# Tuning a minibinder against a bacterial MaoC-like domain-containing protein

Target sequence: MTENTRDFSALYGLRFEDLAVGMEASLSRTVTEADIGGFAGLSGDTNPVHLDAEFAASTMFGGRIAHGMLAGAYISAVFGTKLPGPGCIYLSQQLKFRAPVKVGDTVVARVQVKELKPERRRAVFTTVCTAGGQVVVEGEAELLIPAR

Starting binder: GDDWEQFQQIANSLESLMRLQAEQNLQMLRAQGEDDYYVEVSLEYSYSGGEFEADVSFRIEDADDRDHR

This is the structural model for those sequences.
């Protein structure tokens, strides 16, 4: 083993050859004020619609909402930790934001393999987040998947 | 009005975060020796009838991807 060639293969999730159309994974999170505050700190997005209960109550939303990309982060977390897991590279994502996520909502992020493109080891996934059974974010992603 | 302006700020924030993510992913590709990739980020949003929609995307692609698009 050379000085700079540590073997990280044990950290990798599924390889391209392990994927099949229809495979899916999900995660579920109840959104808290602390989650929104943390995301605001990481992103720099301190819009009072996310952080100020009085301001948010005056908006069309009627109360504080999560950053839309918090739901996007849940999709990323499914990819990075569940399906395919570590080792993939996120090449594209399209997201349509259909409804806001409010404090206390439980968000379920779900991804499913829609298409496999073996020539360049790419996979297309449908990606959806729901809250209370309603779609809040939906779209598609394309990832580059490591080979066996 | 106020609703439109608030939505515009939210939509612009979505695009900015998408761009940041796309740039980080591009760096990962370059670290693996993948050259000649380009980032595209798009934002479309609308407000009508009291409803908002935002469609945000990023795509990292090379010349081969563009030729087959």
């Amino acid at each position: 083993m050379t000085e700079n060639t540590r073997d990280f293969s044990a950290l990798y999730g599924l390889r391209f050859e392990d994927l099949a159309v229809g495979m899916e994974a999900s995660l579920s999170r109840t959104v808290t004020e602390a989650d929104i505050g943390g995301f605001a700190g990481l992103s720099g997005d301190t819009n009072p619609v996310h952080l100020d209960a009085e301001f948010a109550a005056s908006t069309m939303f009627g109360g504080r909402i999560a950053h839309g990309m918090l739901a996007g982060a849940y999709i990323s977390a499914v990819f990075g930790t569940k399906l395919p897991g570590p080792g993939c590279i996120y090449l594209s994502q399209q997201l349509k934001f259909r409804a806001p996520v409010k404090v206390g909502d439980t968000v379920v992020a779900r991804v499913q393999v829609k298409e496999l493109k073996p020539e360049r080891r790419r996979a297309v996934f449908t990606t959806v987040c729901t809250a209370g059974g309603q779609v809040v974010v939906e779209g598609e992603a394309e990832l580059l998947i490591p080979a066996r | 009005g106020d609703d439109w302006e608030q939505f515009q700020q939210i939509a612009n924030s979505l695009e900015s975060l998408m761009r940041l993510q796309a740039e980080q992913n591009l760096q990962m590709l370059r670290a693996q020796g993948e050259d000649d990739y380009y980032v595209e980020v798009s934002l479309e949003y609308s407000y009508s009838g009291g409803e908002f929609e935002a469609d945000v995307s990023f795509r990292i692609e090379d010349a081969d991807d563009r030729d087959h698009r």

All structures and binding outcomes described here were computed, not measured.

## Variant 1: D to R at position 2

Predicted binding was essentially unchanged, so the starting design remained the current lead. Neither side chain made steady target contact from this spot at the start of the binder's first helix.

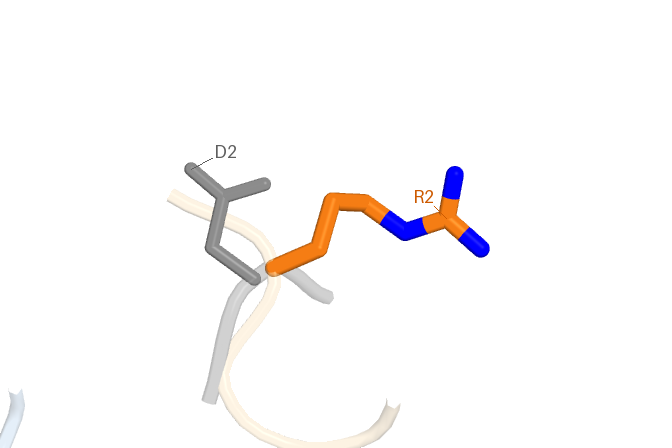
D to R at position 2, with no target residue close enough to draw; close-ups show old side chains gray, new ones orange and target residues blue. Dashes in these pictures mark polar contacts in a single prediction; some don't hold up in repeat predictions, and the text doesn't count them.

## Variant 2: D to R at position 2, N to S at 25, D to T at 55

Predicted binding was stronger, and this variant became the current lead. R2 now hydrogen-bonded to target S58. The smaller S25, on the first helix, kept the hydrogen bond to the backbone of target Y90, while binder Q21 gained contact with that residue. T55, on the second strand, still touched target Q94 but no longer hydrogen-bonded to it. No substitution could be credited individually.

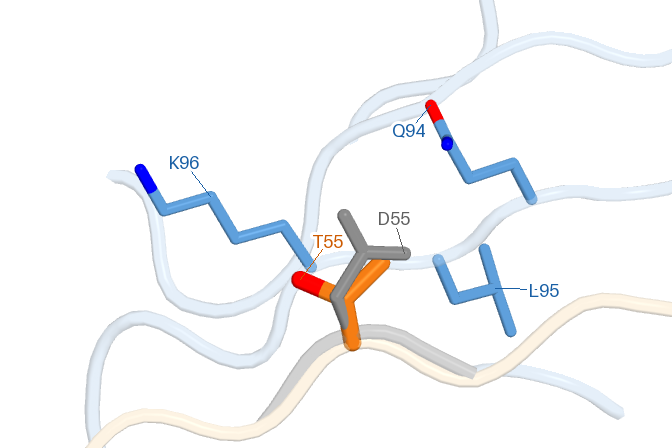
D to T at position 55, with target Q94, L95 and K96.

## Variant 3: I to T at position 10, S to R at 25, L to I at 29, D to I at 65

This combination made predicted binding much weaker. T10 only grazed target V49 and F61, which isoleucine had packed against. R25 lost the hydrogen bond to target Y90, I29 lost touch with target I89 and L91, and uncharged I65 gave up the salt bridges to target R120 and R122. Any of these losses could have contributed.

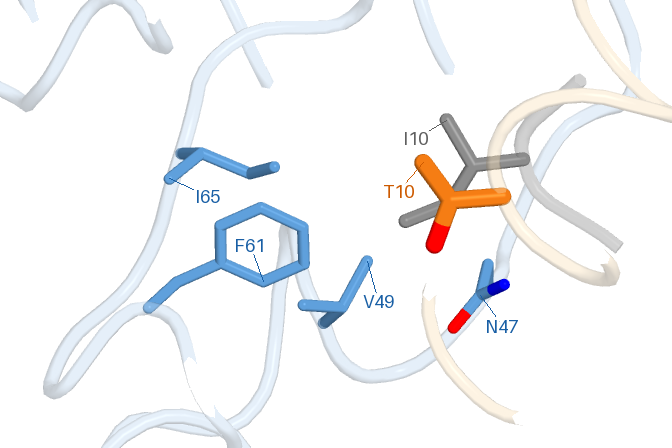
I to T at position 10, with target N47, V49, F61 and I65.

## Variant 4: Q to R at position 9, L to V at 29, A to R at 54

Predicted binding fell far below the current lead's. Position 9 stayed marginal to the interface, and R54 kept the backbone hydrogen bond to target F97 while adding packing. The clearest loss was at V29, which seemed too short to fill leucine's place against target I89 and L91.

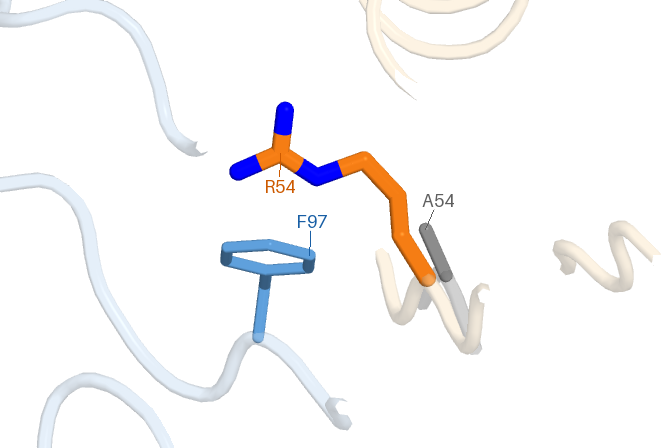
A to R at position 54, with target F97.

## Variant 5: L to R at position 17, A to R at 54, V to I at 56, D to E at 62

The result was much weaker predicted binding. R17 hydrogen-bonded to the backbone of target S43 but lost leucine's contact with target F39, and placing a charge beside target M69 may have been costly. R54, I56 and E62 preserved their positions' contacts, although binder D65 lost its salt bridge to target R122.

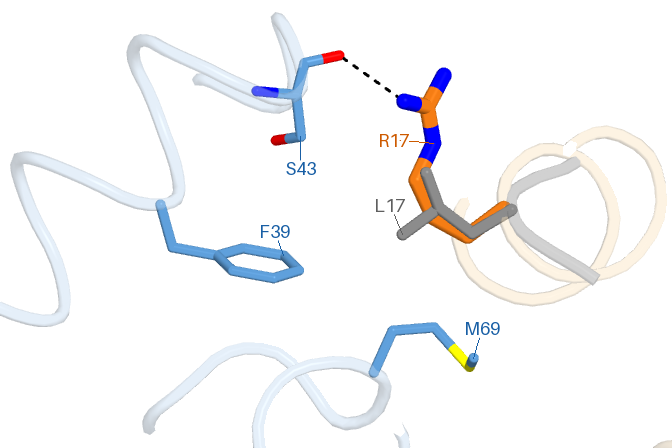
L to R at position 17, with target F39, S43 and M69.

## Variant 6: I to L at position 10

Predicted binding held steady, and the current lead stayed. Leucine lost contact with target V49 but still packed against F61, suggesting some tolerance for a different hydrophobic shape here.

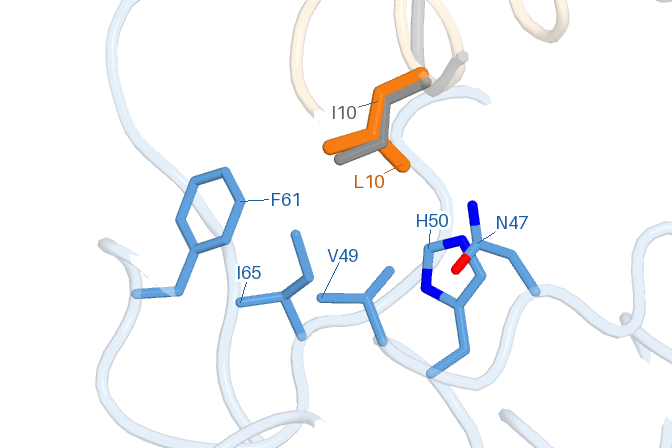
I to L at position 10, with target N47, V49, H50, F61 and I65.

## Variant 7: T to I at position 55

This substitution left predicted binding about the same and was not kept. I55 touched target K96 as well as Q94, and binder E53 formed a salt bridge with K96. Lost packing at binder L14 and M18 may have offset these gains.

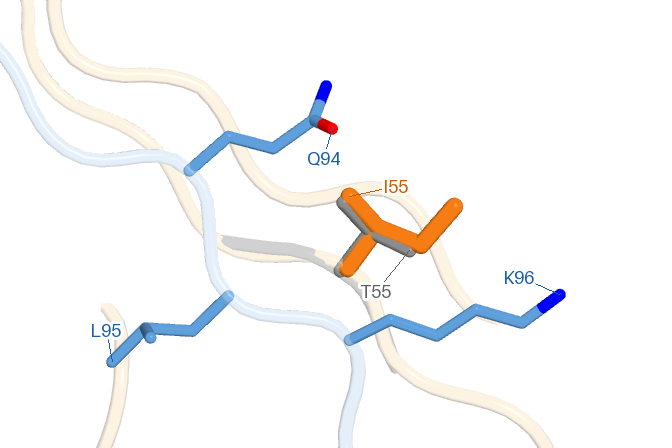
T to I at position 55, with target Q94, L95 and K96.

## Variant 8: S to G at position 25, A to F at 54, T to S at 55

Binding was predicted to be weaker. Glycine, which has no hydroxyl and tends to destabilize helices, lost the hydrogen bond to target Y90. F54 added packing against target F97, and S55 shifted from target Q94 to K96. Elsewhere, binder S13 and F52 lost their contacts with target D45 and M60, respectively.

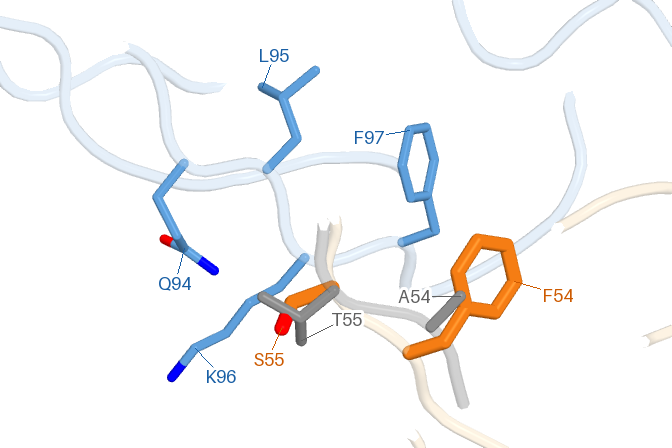
A to F at position 54 and T to S at 55, with target Q94, L95, K96 and F97.

## Variant 9: L to P at position 14

Proline weakened predicted binding. It still touched target M69 and F97 but no longer G68. Because proline cannot donate a backbone hydrogen bond, it probably also strained the binder's first helix.

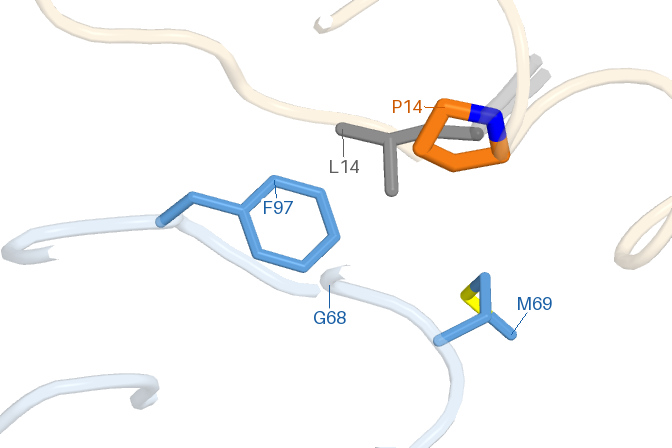
L to P at position 14, with target G68, M69 and F97.

## Variant 10: Q to E at position 9, L to E at 14, M to A at 18, D to L at 62

Predicted binding was weaker than the current lead's. E9 remained peripheral. E14 hydrogen-bonded to the backbone of target G68 and M69, but brought its negative charge close to target D45. A18 no longer reached target Q93 or L95, and L62 gave up the salt bridge to target R120. These costs may have outweighed the new hydrogen bonds.

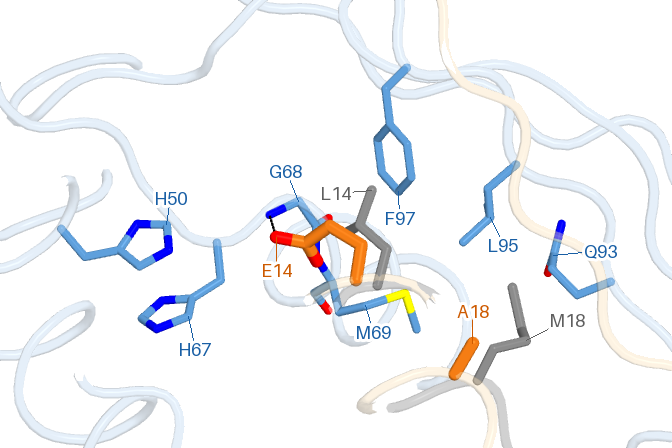
L to E at position 14 and M to A at 18, with target H50, H67, G68, M69, Q93, L95 and F97.

## Variant 11: I to M at position 10, S to V at 25, F to Q at 52

Together these made predicted binding far weaker. M10 kept only target F61, much as the tolerated leucine had. That pointed suspicion toward V25, which could not form serine's hydrogen bond to target Y90, and Q52, which lost the aromatic ring's packing against target M60.

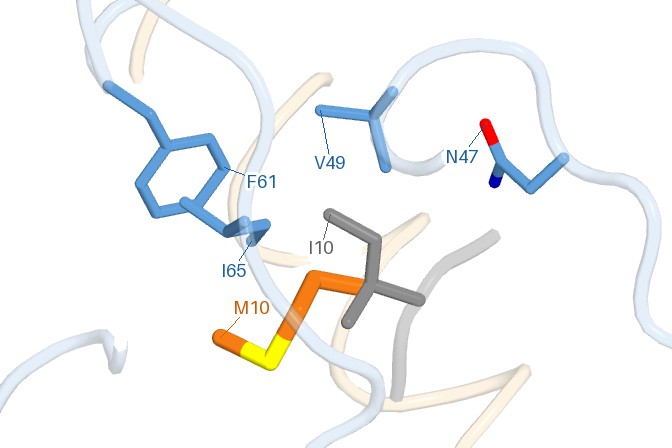
I to M at position 10, with target N47, V49, F61 and I65.

## Variant 12: L to I at position 14, V to G at 56, D to N at 64

Little changed in predicted binding, so the current lead was retained. I14 still packed against target M69 and F97. G56 lost contact with target F97 but kept its backbone hydrogen bond to L95, which may have mattered more. N64 replaced a residue that had only brushed target R120.

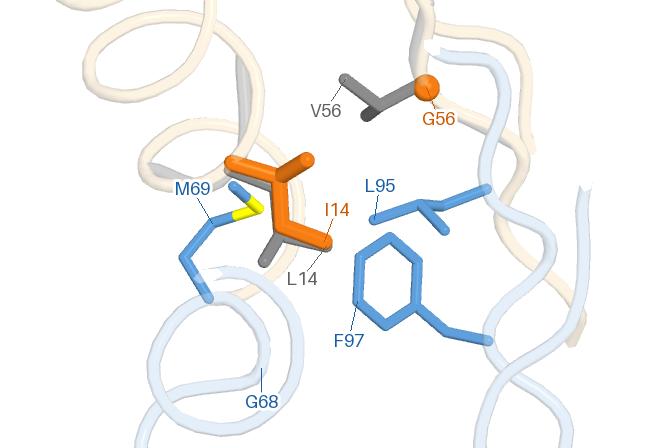
V to G at position 56 and L to I at 14, with target G68, M69, L95 and F97.

## Variant 13: S to N at position 25, L to I at 29, F to L at 58

Predicted binding was much weaker, and the binder could not be placed reliably enough to read its contacts. In the current lead, F58 had lain along target Y90 through Q93, and L29 against I89 and L91. Reshaping both may have undermined the interface. N25 was a less likely cause, since the starting design had carried it.

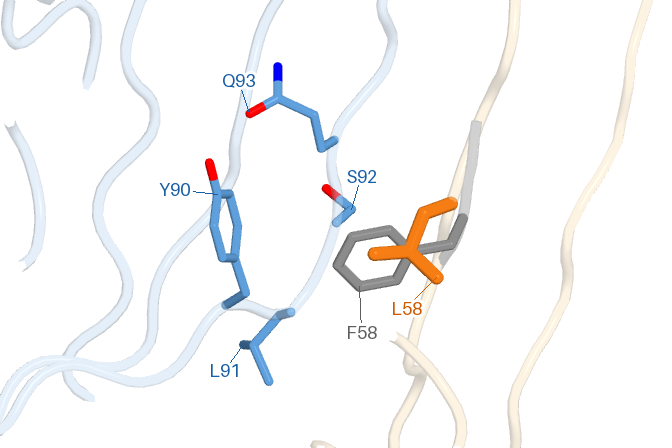
F to L at position 58, with target Y90, L91, S92 and Q93.

## Variant 14: R to E at position 2, S to A at 13, M to F at 18

This variant had weaker predicted binding. E2 lost the hydrogen bonding to target S58, and A13 lacked the hydroxyl that had bonded to target D45. F18 touched the same target residues as methionine, M69, Q93 and L95, so the polar losses were the more visible explanation.

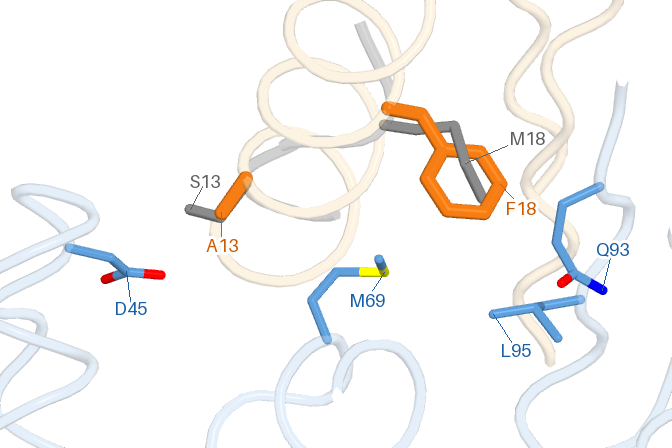
M to F at position 18 and S to A at 13, with target D45, M69, Q93 and L95.

## Variant 15: M to R at position 28

Arginine gave stronger predicted binding, making this the current lead. It kept methionine's packing against target I89 and added a hydrogen bond to the backbone of target C88. Its long stem and polar tip apparently suited both roles. Binder S25 also gained packing against target Y90, and binder E53 a salt bridge to target K96.

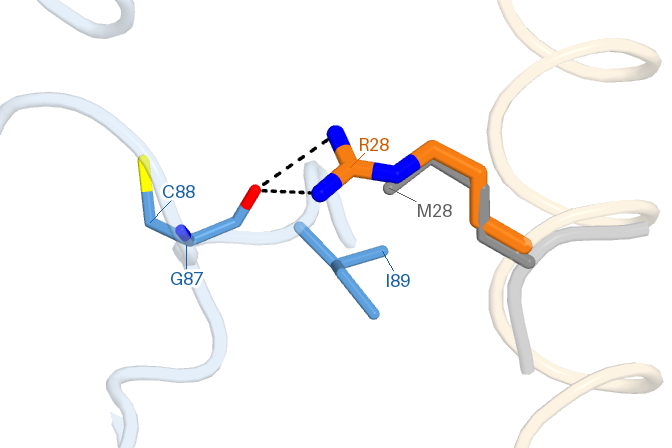
M to R at position 28, with target G87, C88 and I89.

## Variant 16: L to D at position 14, R to Q at 28, Y to R at 47, A to S at 54

Predicted binding was stronger, and all of these substitutions were carried forward. D14 hydrogen-bonded to the backbone of target G68 and M69 while still touching F97. Those target residues lie at a helix start, where free backbone NH groups can welcome a carboxylate. Unlike the longer E14, it showed no close approach to target D45.

Q28 kept contact with target I89 but lost the bond to C88. S54 preserved the backbone bond to target F97, and R47, like the tyrosine before it, made no steady contact. D14 was a plausible source of the gain, but was never tested alone.

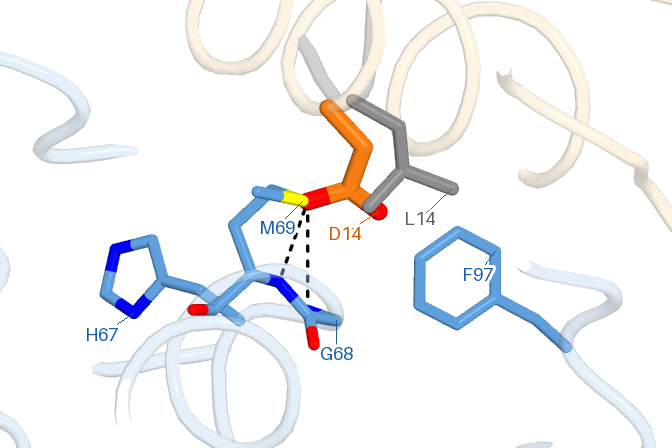
L to D at position 14, with target H67, G68, M69 and F97.

## The resulting design

Variant 16 was the best overall, with a confidently modelled interface and far stronger predicted binding than the start. It carried R2, D14, S25, Q28, R47, S54 and T55.

Final binder: GRDWEQFQQIANSDESLMRLQAEQSLQQLRAQGEDDYYVEVSLEYSRSGGEFESTVSFRIEDADDRDHR

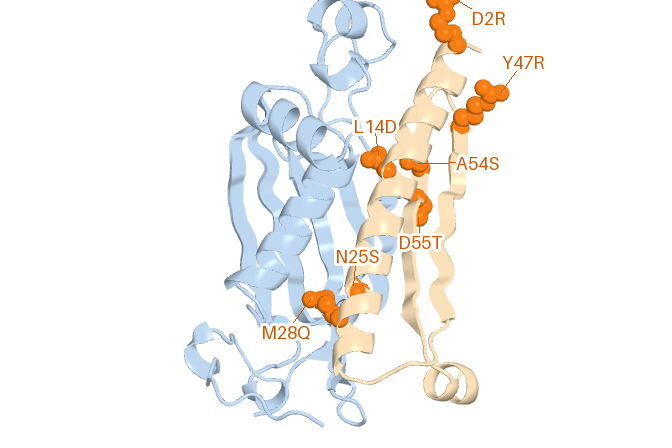
The final complex, with the target pale blue, the binder pale orange and side chains that differ from the start as orange spheres.

## What this target wants from a binder

The predictions favored a binder strand paired with the target's, through backbone hydrogen bonds from binder positions 54, 56, 58 and 60 to target F97, L95, Q93 and L91. The leads kept a small residue at 54, with F52 against target M60 and F58 along the target strand.

On the binder helix, the predictions favored hydrophobic I10, L17, M18 and L29, a small hydrogen-bond donor at 25, and a side chain at 28 long enough to reach target I89. Position 14 accommodated a hydrophobic residue, but the best design used a short carboxylate facing the backbone of target G68 and M69. Acidic D62 and D65 complemented the target's R120 and R122.

The clearest thing to avoid was proline at 14. Predicted binding was also weaker in every variant that replaced L29, put a bulky residue at 54, removed the hydroxyl at 25 from the lead, or stripped the charge from 62 or 65, although those changes always came with others.